User: What is the target, and where does the antibody sit on it?

Expert: It is a Bacillus oxidoreductase of the short-chain dehydrogenase/reductase family, possibly only a portion of the protein. The antibody Fv sits across a helix near the end of this sequence, the neighboring strand and nearby loops. All structures and binding outcomes here are computed, not measured.

User: These are the sequences, numbered sequentially along each chain rather than by an antibody scheme.

Target: MNKLKGKIALVTGASRGIGRSIALHLAQAGALVVVHYSKRKEEAESVVDQIKQDGGSAFAISADLSTFNGINKLYAMMVNLFKNI

Starting design: VH: EVQLQESGPSLVKPSQTLSLTCSVTGDSVSNIFSSWIRKFPGNKLEYMGYIKISGEIYYHPSLKSRISITRDTSKNQYYLQLNSVTTEDTATYYCASEILGVWGAGTTVTVSS VL: DIVLTQSPATLSVTPGDSVSLSCRASQSVSFNLHWYQQKSHESPRLLIKYADTLLSGIPSRFSGSGSGTDFTLSINSVETEDFGMYFCQQTSSDTLTFGGGTKLEIK

Predicted structure:
């Protein structure tokens, strides 16, 4: 089912738990998923790998959302992605 | 899953038009960012232009007077046309969708008499 | 156009050495700077997105840092498979540009 084809979805805290499940389901619906994490790089990469294995598209990004620099990085990346859509 | 493959001539004479095709499989060409990139002898890379998913097209200013990039959703292809070529247009040409991290294998085009 | 200046142009090293490759932008590109590797007879391979985000499947010996105008690609303990060309690329402006490249070669 491709109801989200052509959409970009940002899932914060997506390396495990509810965020992981949301990321997987959004990718199954056809979205390009940005898997955000703060510290759990390998778990986030596992989510990305699972999405790609299922035929979806995803990549991970690290950002410390407790800092302005981390928030600015995530914002800049999302604006850049939207510019290409 | 998405795959890109370039096709076209390997030799073009100066002043002619270079025409290349990128064939897309695994998704519709209307769902991907579609670019043309070339690598000159000496390993310099140049973005030539791109079509966004929206259909908006951008050309590099240095090529704007002689480049055209188009797509055909019924054939699932997109195209490069470069007019009035010179020997300086000799390069390896790539089609790519960089957001997906997908590049074609590249096709070498020589412009020579 | 945003000009990306890579230095050095050539870096000759022995496997096991650690290296840093520089990319400097003529104006700020924020975090919109990406690193590619291209080996002989291959298409470019994306290593790092958005200055410091290492793609899945890329060895952890690769890392990126920087923002604004000054960016660095680092390789800790170079392996024989790492030799080839490295390019930075910016997506901040509508005119997408690459740096001139750094050739990493065996000493």
């Amino acid at each position: 089912m491709n109801k989200l084809k052509g959409k970009i979805a940002l899932v914060t805290g997506a390396s495990r738990g509810i965020g992981r499940s949301i990321a997987l389901h959004l990718a199954q619906a056809g979205a390009l998923v940005v898997v955000h994490y703060s510290k759990r790089k390998e778990e986030a990469e596992s989510v990305v790998d699972q999405i790609k294995q299922d035929g979806g598209s995803a990549f991970a990004i690290s950002a410390d959302l407790s800092t302005f620099n981390g928030i600015n990085k995530l914002y800049a990346m999302m604006v850049n992605l939207f510019k290409n859509i | 899953e998405v795959q890109l493959q370039e096709s076209g001539p390997s030799l073009v004479k100066p002043s002619q038009t270079l025409s290349l095709t990128c064939s897309v499989t695994g998704d519709s060409v209307s769902n991907i960012f579609s670019s043309w990139i070339r690598k000159f002898p000496g390993n310099k890379l140049e973005y030539m232009g791109y079509i966004k998913i929206s259909g908006e097209i951008y050309y590099h200013p240095s090529l704007k007077s002689r480049i055209s990039i188009t797509r055909d959703t019924s054939k699932n292809q997109y195209y490069l046309q470069l007019n009035s070529v010179t020997t300086e247009d000799t390069a390896t040409y790539y089609c790519a969708s960089e957001i997906l991290g997908v590049w074609g294998a590249g096709t070498t085009v020589t412009v020579s008499s | 156009d945003i000009v990306l200046t890579q230095s050095p142009a050539t870096l000759s090293v022995t496997p096991g050495d650690s290296v840093s490759l520089s990319c400097r932008a003529s104006q700020s590109v924020s975090f919109n700077l990406h690193w590619y590797q291209q080996k002989s007879h291959e298409s470019p391979r994306l290593l790092i997105k958005y200055a410091d985000t290492l793609l899945s499947g890329i060895p952890s010996r690769f890392s990126g840092s920087g923002s604004g105008t000054d960016f660095t690609l680092s390789i800790n303990s170079v392996e024989t498979e790492d030799f080839g060309m490295y390019f930075c690329q910016q997506t901040s402006s509508d005119t997408l540009t690459f740096g001139g490249g750094t050739k990493l070669e065996i000493k």

Taking the best design so far as the reference, what does light-chain F31D do?

Expert: Predicted binding is sharply reduced, and the reference stays. Phe31, in CDR-L1, rests against target Lys73, whereas the mutant cannot be placed reliably. Although aspartate could pair with lysine, it probably cannot replace the broad surface a ring offers to lysine's carbon chain.

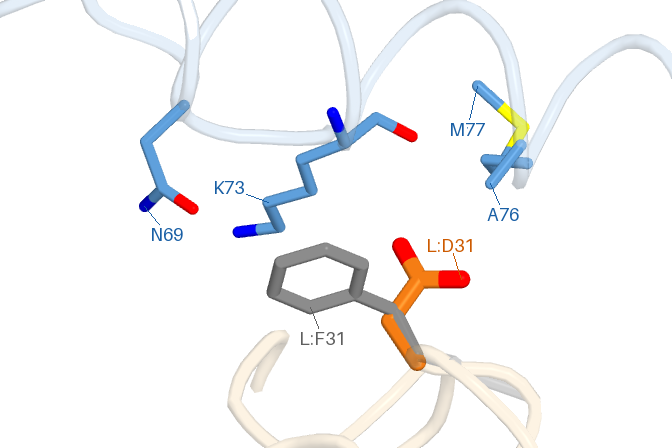
Light-chain F31D is overlaid on the reference pose near target Asn69, Lys73, Ala76 and Met77, with the old side chain gray, the new one orange and target residues blue. Here and below, any dashes link polar atoms that lie close in one sampled model; some don't hold up in repeat predictions, and the text doesn't count them.

User: What about heavy-chain L100R with light-chain T53D+L54Q+S56R?

Expert: Predicted binding is improved, making this mutant the reference. In CDR-H3, Arg100 hydrogen-bonds to target Ser57, which leucine only grazed. In CDR-L2, Asp53 keeps threonine's contact with target Ile61 and adds a hydrogen bond to the Ser62 backbone. The Gln54 backbone bonds to target Lys41, and Arg56 lies against target Glu45 and forms a salt bridge with Asp49. Light-chain Lys49 loses contact with target Phe59. The new polar contacts plausibly help, but no single change can be credited.

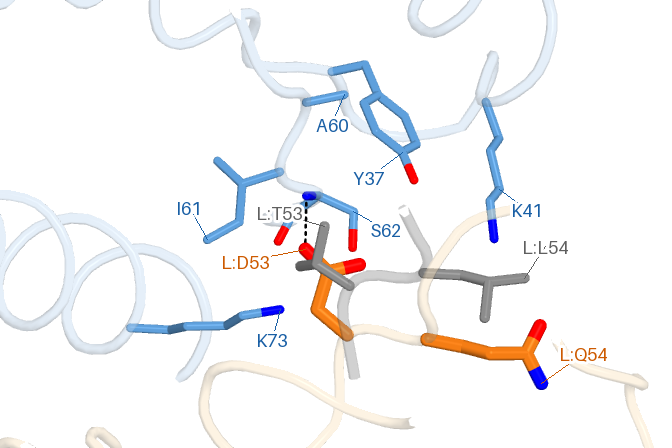
Light-chain T53D+L54Q is shown with target Lys41, Ile61, Ser62 and Lys73.

User: And light-chain F31Y+K49Y?

Expert: The pair improves predicted binding and is carried forward. Like phenylalanine in the reference, Tyr31 covers target Asn72 and Lys73. Tyr49, a framework residue, keeps lysine's hydrogen bond to the target Ala60 backbone and adds ring contact with Phe59. Light-chain Asp53 also settles against target Ser62. Tyrosine may suit this strand by offering both nonpolar surface and a hydrogen-bonding tip.

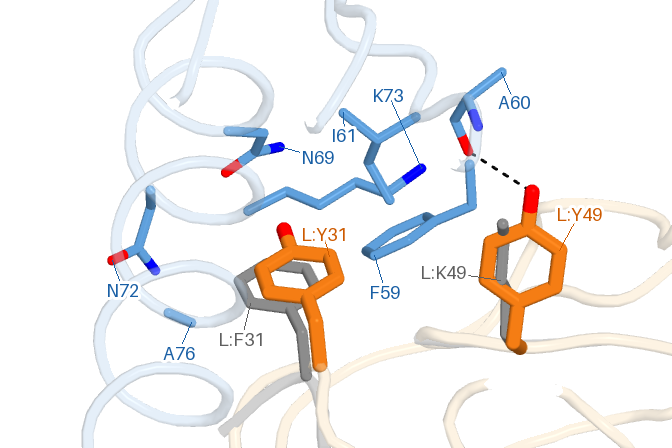
Light-chain F31Y+K49Y appears beside target Phe59, Ala60, Asn72 and Lys73.

User: How does heavy-chain N31A+F33L+R100I with light-chain D53S fare?

Expert: Predicted binding is reduced, so the reference holds. In CDR-H1, Ala31 still meets target Lys5, but Leu33 hardly reaches Asn84, which phenylalanine covered. Ile100 cannot hydrogen-bond to target Ser57. Ser53 gives up aspartate's hydrogen bonds to target Ser62 and its salt bridge with Lys73. These losses, along with lost packing at light-chain Tyr31 and Tyr50, seem to outweigh a new salt bridge from light-chain Asp94 to target Lys83.

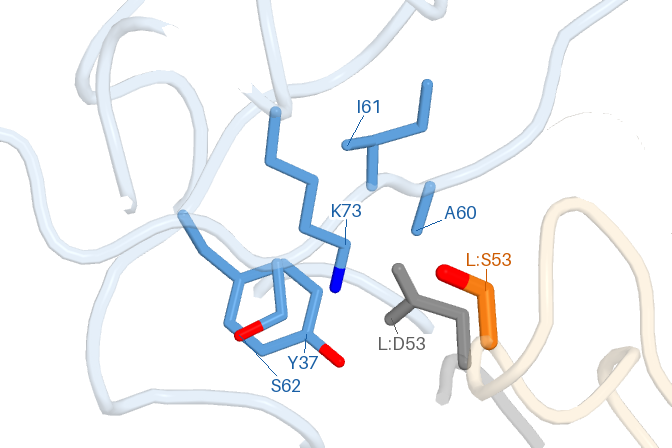
Light-chain D53S is drawn with target Ile61, Ser62 and Lys73.

User: What happens with heavy-chain I53V and light-chain R56M?

Expert: Predicted binding is essentially unchanged, and neither change is kept. In CDR-H2, isoleucine's contact with target Ile85 gives way to a backbone hydrogen bond between Val53 and target Asn84. Met56 lies along target Glu45, Val48 and Asp49 without arginine's salt bridge, suggesting that this charge pair is dispensable.

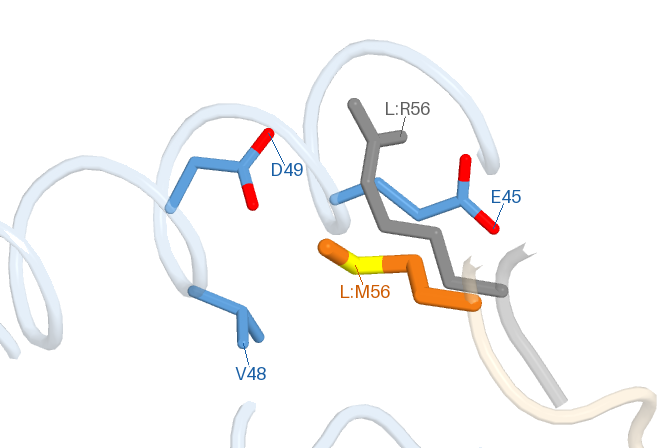
Light-chain R56M is shown near target Glu45, Val48 and Asp49.

User: And heavy-chain I99R with light-chain Y50F+D52E+R56M?

Expert: Predicted binding stays about level, so the reference remains. In CDR-H3, Arg99 only brushes target Leu81, where isoleucine packed. In CDR-L2, Phe50 loses tyrosine's hydrogen bond to target Asn80 but still covers Ile61, Met77 and Asn80, and reaches Phe59. Glu52 preserves the salt bridge to target Lys73, while Met56 again drops the one to Asp49. The ring at light-chain 50 may matter more than its hydroxyl.

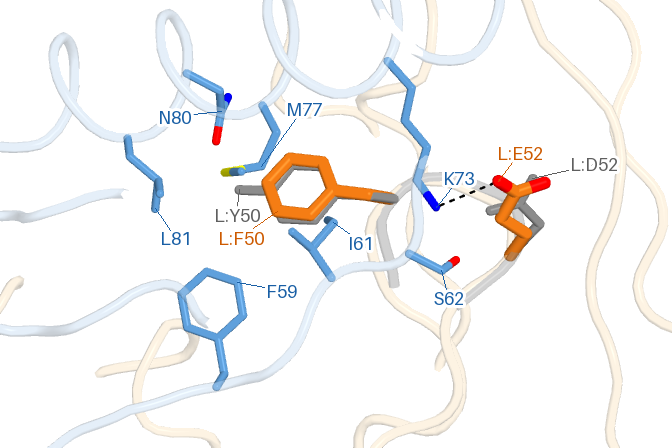
Light-chain Y50F+D52E is pictured with target Phe59, Ile61, Lys73, Met77 and Asn80.

User: What comes of light-chain S30F+Y49I+Q54Y+S92I?

Expert: Predicted binding is greatly reduced, and the mutant is dropped. Phe30 adds packing against target Asn72 and Ala76, Tyr54 adds it against Lys41, and Ile92 in CDR-L3 keeps serine's backbone bond to Lys83. However, Ile49 loses both target Phe59 and Ala60, and light-chain Asn32 and Thr91 lose contacts with target Asn80. Extra bulk at the edges apparently cannot offset a loosened center.

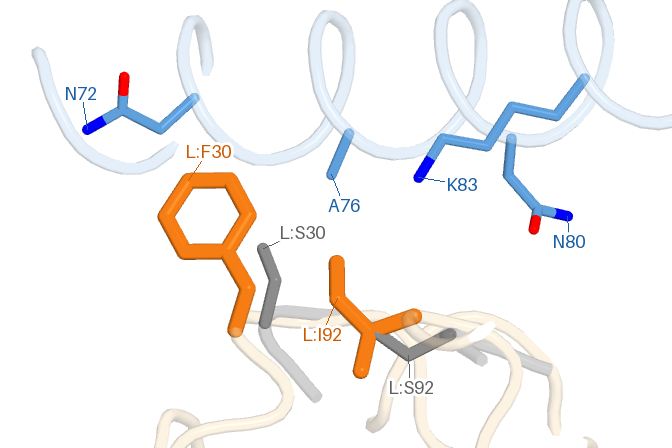
Light-chain S30F+S92I is shown with target Asn72, Ala76, Asn80 and Lys83.

User: How about light-chain Y49H+R56Y?

Expert: This pair reduces predicted binding and is not kept. His49 still touches target Phe59 but lacks the bond to the Ala60 backbone, perhaps because it is shorter than tyrosine. Tyr56 contacts target Glu45 and Asp49 without a salt bridge, and light-chain Asp53 loses packing against target Ser62. Since methionine at 56 was tolerated, His49 is the likelier cause.

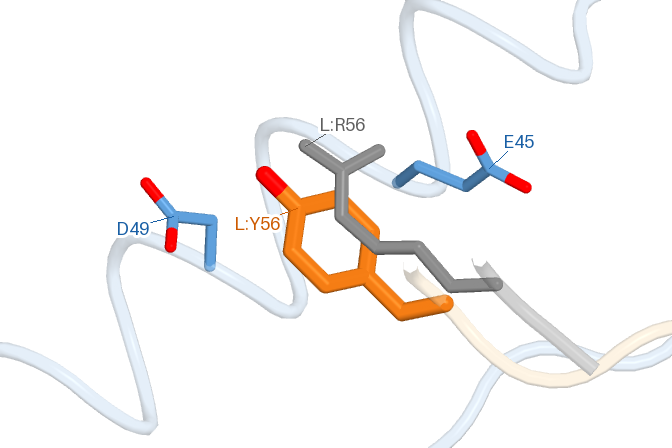
Light-chain R56Y appears next to target Glu45 and Asp49.

User: What about heavy-chain I53Y with light-chain Y50H+R56S+D94E?

Expert: A large reduction in predicted binding leaves the reference in place. In the reference, heavy-chain Ile53 meets target Ile85, while light-chain Tyr50 covers target Ile61, Met77 and Asn80, Arg56 pairs with target Asp49, and Asp94 skims target Lys83. The mutant has no dependable pose to compare. A polar histidine may suit the nonpolar Ile61 and Met77 poorly, but the cause is unresolved.

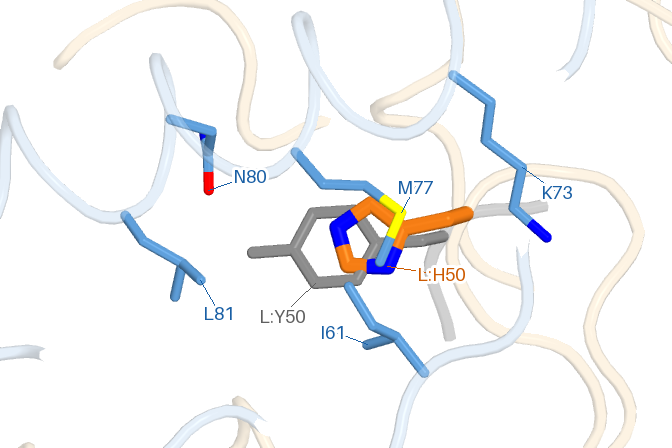
Light-chain Y50H is drawn among target Ile61, Met77, Asn80 and Leu81.

User: And light-chain Y50L+S92P?

Expert: Predicted binding is strongly reduced, so both changes are discarded. Pro92 retains the backbone bond to target Lys83. Leu50 still touches target Ile61 and Met77 but loses Asn80, and light-chain Tyr49 trades target Phe59 and Ala60 for a bond to Asn80. A flat ring at 50 may help hold its neighbor in place, though proline's backbone constraint could also contribute.

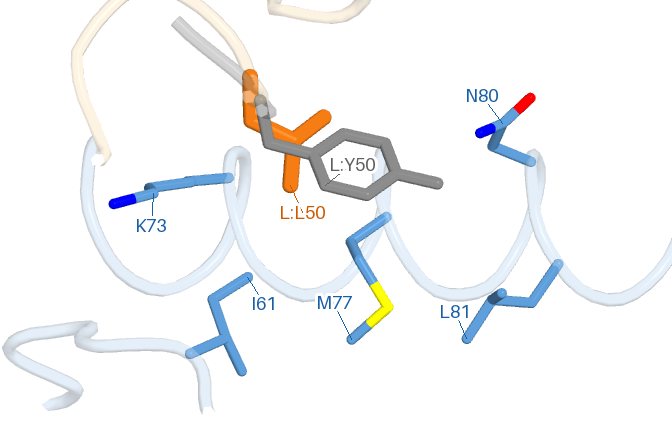
Light-chain Y50L is shown with target Ile61, Met77, Asn80 and Leu81.

User: What does light-chain R56S+L96E do?

Expert: Predicted binding is improved, giving a new reference. In CDR-L3, Leu96 had no lasting target contact, whereas Glu96 forms a salt bridge with target Lys83. Position 56 returns to its original serine, touching target Glu45 but releasing Asp49. Heavy-chain Ile99 also gains contact with target Asn84. The new charge pair is the likely benefit, though it is not isolated.

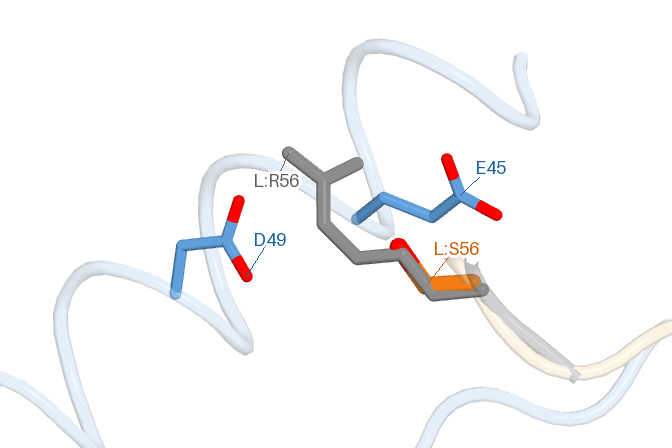
Light-chain R56S is pictured beside target Glu45 and Asp49.

User: How does light-chain T91L+S92K compare?

Expert: Predicted binding is about the same, and the reference stands. In CDR-L3, Leu91 keeps the backbone bonds to target Asn80 and Lys83 but lacks threonine's side-chain bond to Asn80. Lys92 loses serine's backbone bond to target Lys83. Neither lost bond appears essential.

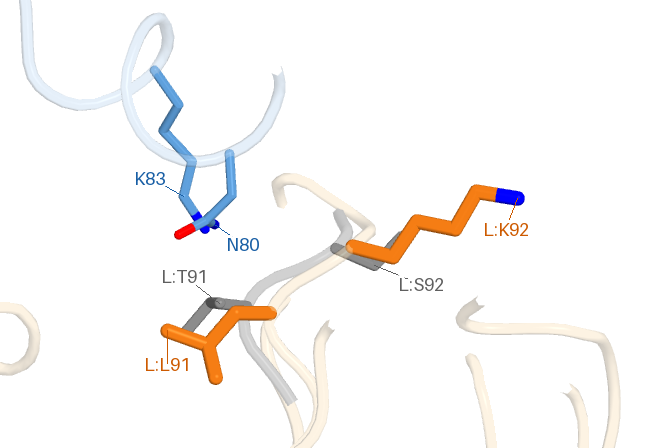
Light-chain T91L+S92K is shown with target Asn80 and Lys83.

User: And heavy-chain I99L?

Expert: It leaves predicted binding effectively unchanged and is not adopted. Ile99 rests against target Asn84, while its differently branched isomer only grazes Leu81. That packing seems to contribute little.

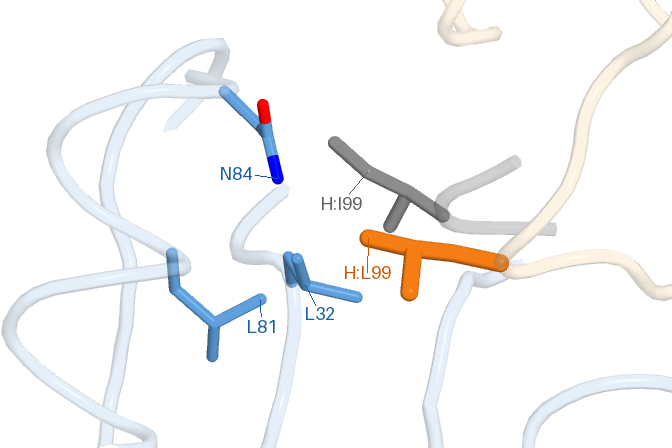
Heavy-chain I99L appears near target Leu32, Leu81 and Asn84.

User: What about light-chain S30F+Y49R+D52A+D94S?

Expert: Predicted binding is heavily reduced, and the reference is retained. Phe30 gains packing against target Ala76. Arg49 touches target Phe59 but misses the Ala60 backbone, Ala52 loses the salt bridge to Lys73, and Ser94 gives up a faint contact with Lys83. Light-chain Tyr50 and Asp53 also lose target Ile61. Removing two acids and adding a base plausibly clashes with this lysine-rich surface.

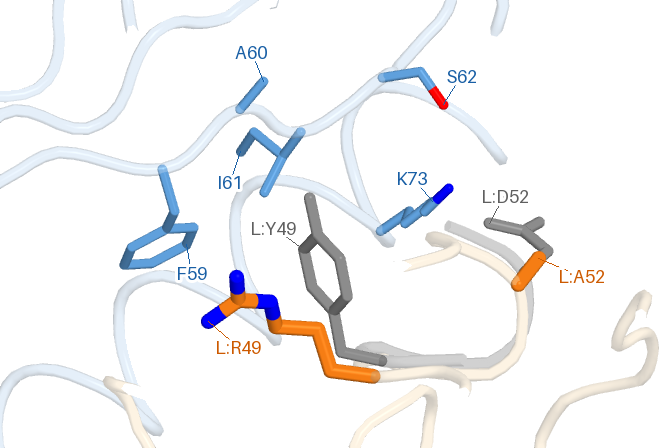
Light-chain Y49R+D52A is drawn with target Phe59, Ala60, Ile61 and Lys73.

User: What happens with heavy-chain F33E?

Expert: On its own it improves predicted binding, and the mutant becomes the reference. Glu33 lies against target Asn84, just as phenylalanine did. Elsewhere, heavy-chain Asn31, Ile99 and Arg100 gain packing against target Lys5, Leu32 and Ser57, respectively. The heavy chain may seat more closely, but the contacts do not explain why glutamate helps.

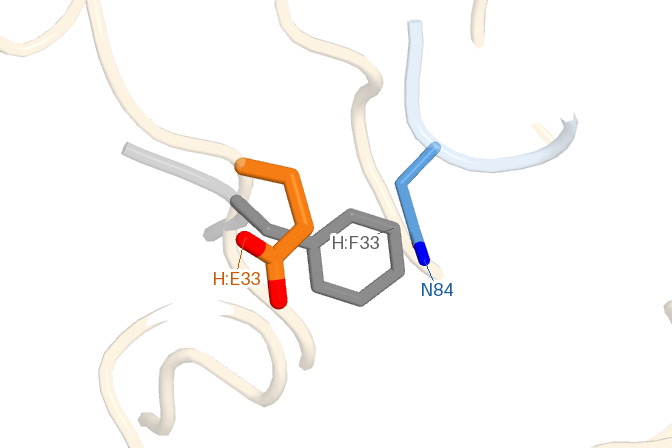
Heavy-chain F33E is shown beside target Asn84.

User: And heavy-chain I53W+R100Q with light-chain Y31Q+Y50V?

Expert: Predicted binding is severely reduced, so the reference stays. The mutant yields no trustworthy pose. In the reference, heavy-chain Ile53 bonds through its backbone to target Asn84, and Arg100 bonds to target Ser57. Light-chain Tyr31 covers target Asn72 and Lys73, and Tyr50 spans target Phe59, Ile61, Met77 and Asn80. Losing both rings is a plausible cause, though the heavy-chain changes may share in it.

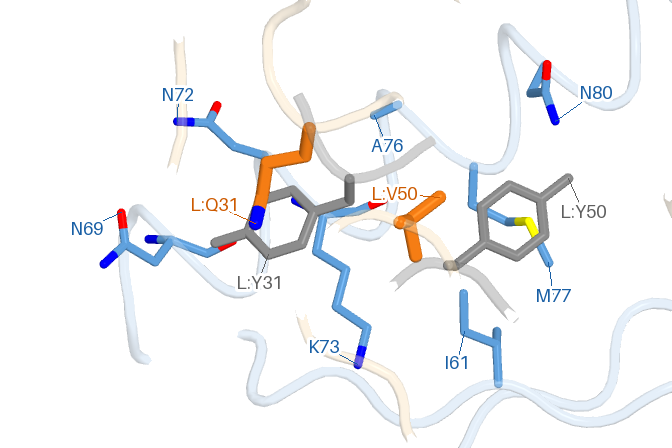
Light-chain Y31Q+Y50V is pictured with target Ile61, Asn72, Lys73, Met77 and Asn80.

User: Which design is best overall?

Expert: The one carrying heavy-chain F33E+L100R and light-chain F31Y+K49Y+T53D+L54Q+L96E. Its predicted binding is greatly improved over the start, and its interface is modelled with confidence.

Final design: VH: EVQLQESGPSLVKPSQTLSLTCSVTGDSVSNIESSWIRKFPGNKLEYMGYIKISGEIYYHPSLKSRISITRDTSKNQYYLQLNSVTTEDTATYYCASEIRGVWGAGTTVTVSS VL: DIVLTQSPATLSVTPGDSVSLSCRASQSVSYNLHWYQQKSHESPRLLIYYADDQLSGIPSRFSGSGSGTDFTLSINSVETEDFGMYFCQQTSSDTETFGGGTKLEIK

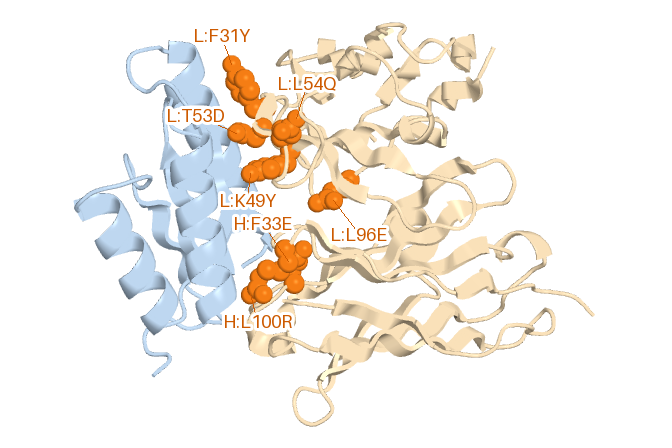
The whole final complex shows the target in pale blue and the binder in pale orange, with side chains that differ from the start as orange spheres.

User: What does this target want from a binder?

Expert: The predictions favor an aromatic core on the light chain: a ring at 31 against target Lys73, tyrosine at 49 reaching Phe59 and the Ala60 backbone, and tyrosine or phenylalanine at 50 over Ile61, Met77 and Asn80. Around it they favor acids, with light-chain 52 and 53 facing target Lys73, 53 also bonding to Ser62, and 96 pairing with Lys83. On the heavy chain they favor glutamate at 33 beside target Asn84 and arginine at 100 reaching Ser57. Light-chain 56, 91 and 92 and heavy-chain 99 appear more tolerant.

Most of these preferences are inferred from combined changes, with only light-chain F31D and heavy-chain F33E and I99L tested alone. Within that limit, the predictions argue against giving up the core rings, even for a complementary charge, against removing the acids that face target Lys73, and against relying on peripheral bulk to replace central contacts.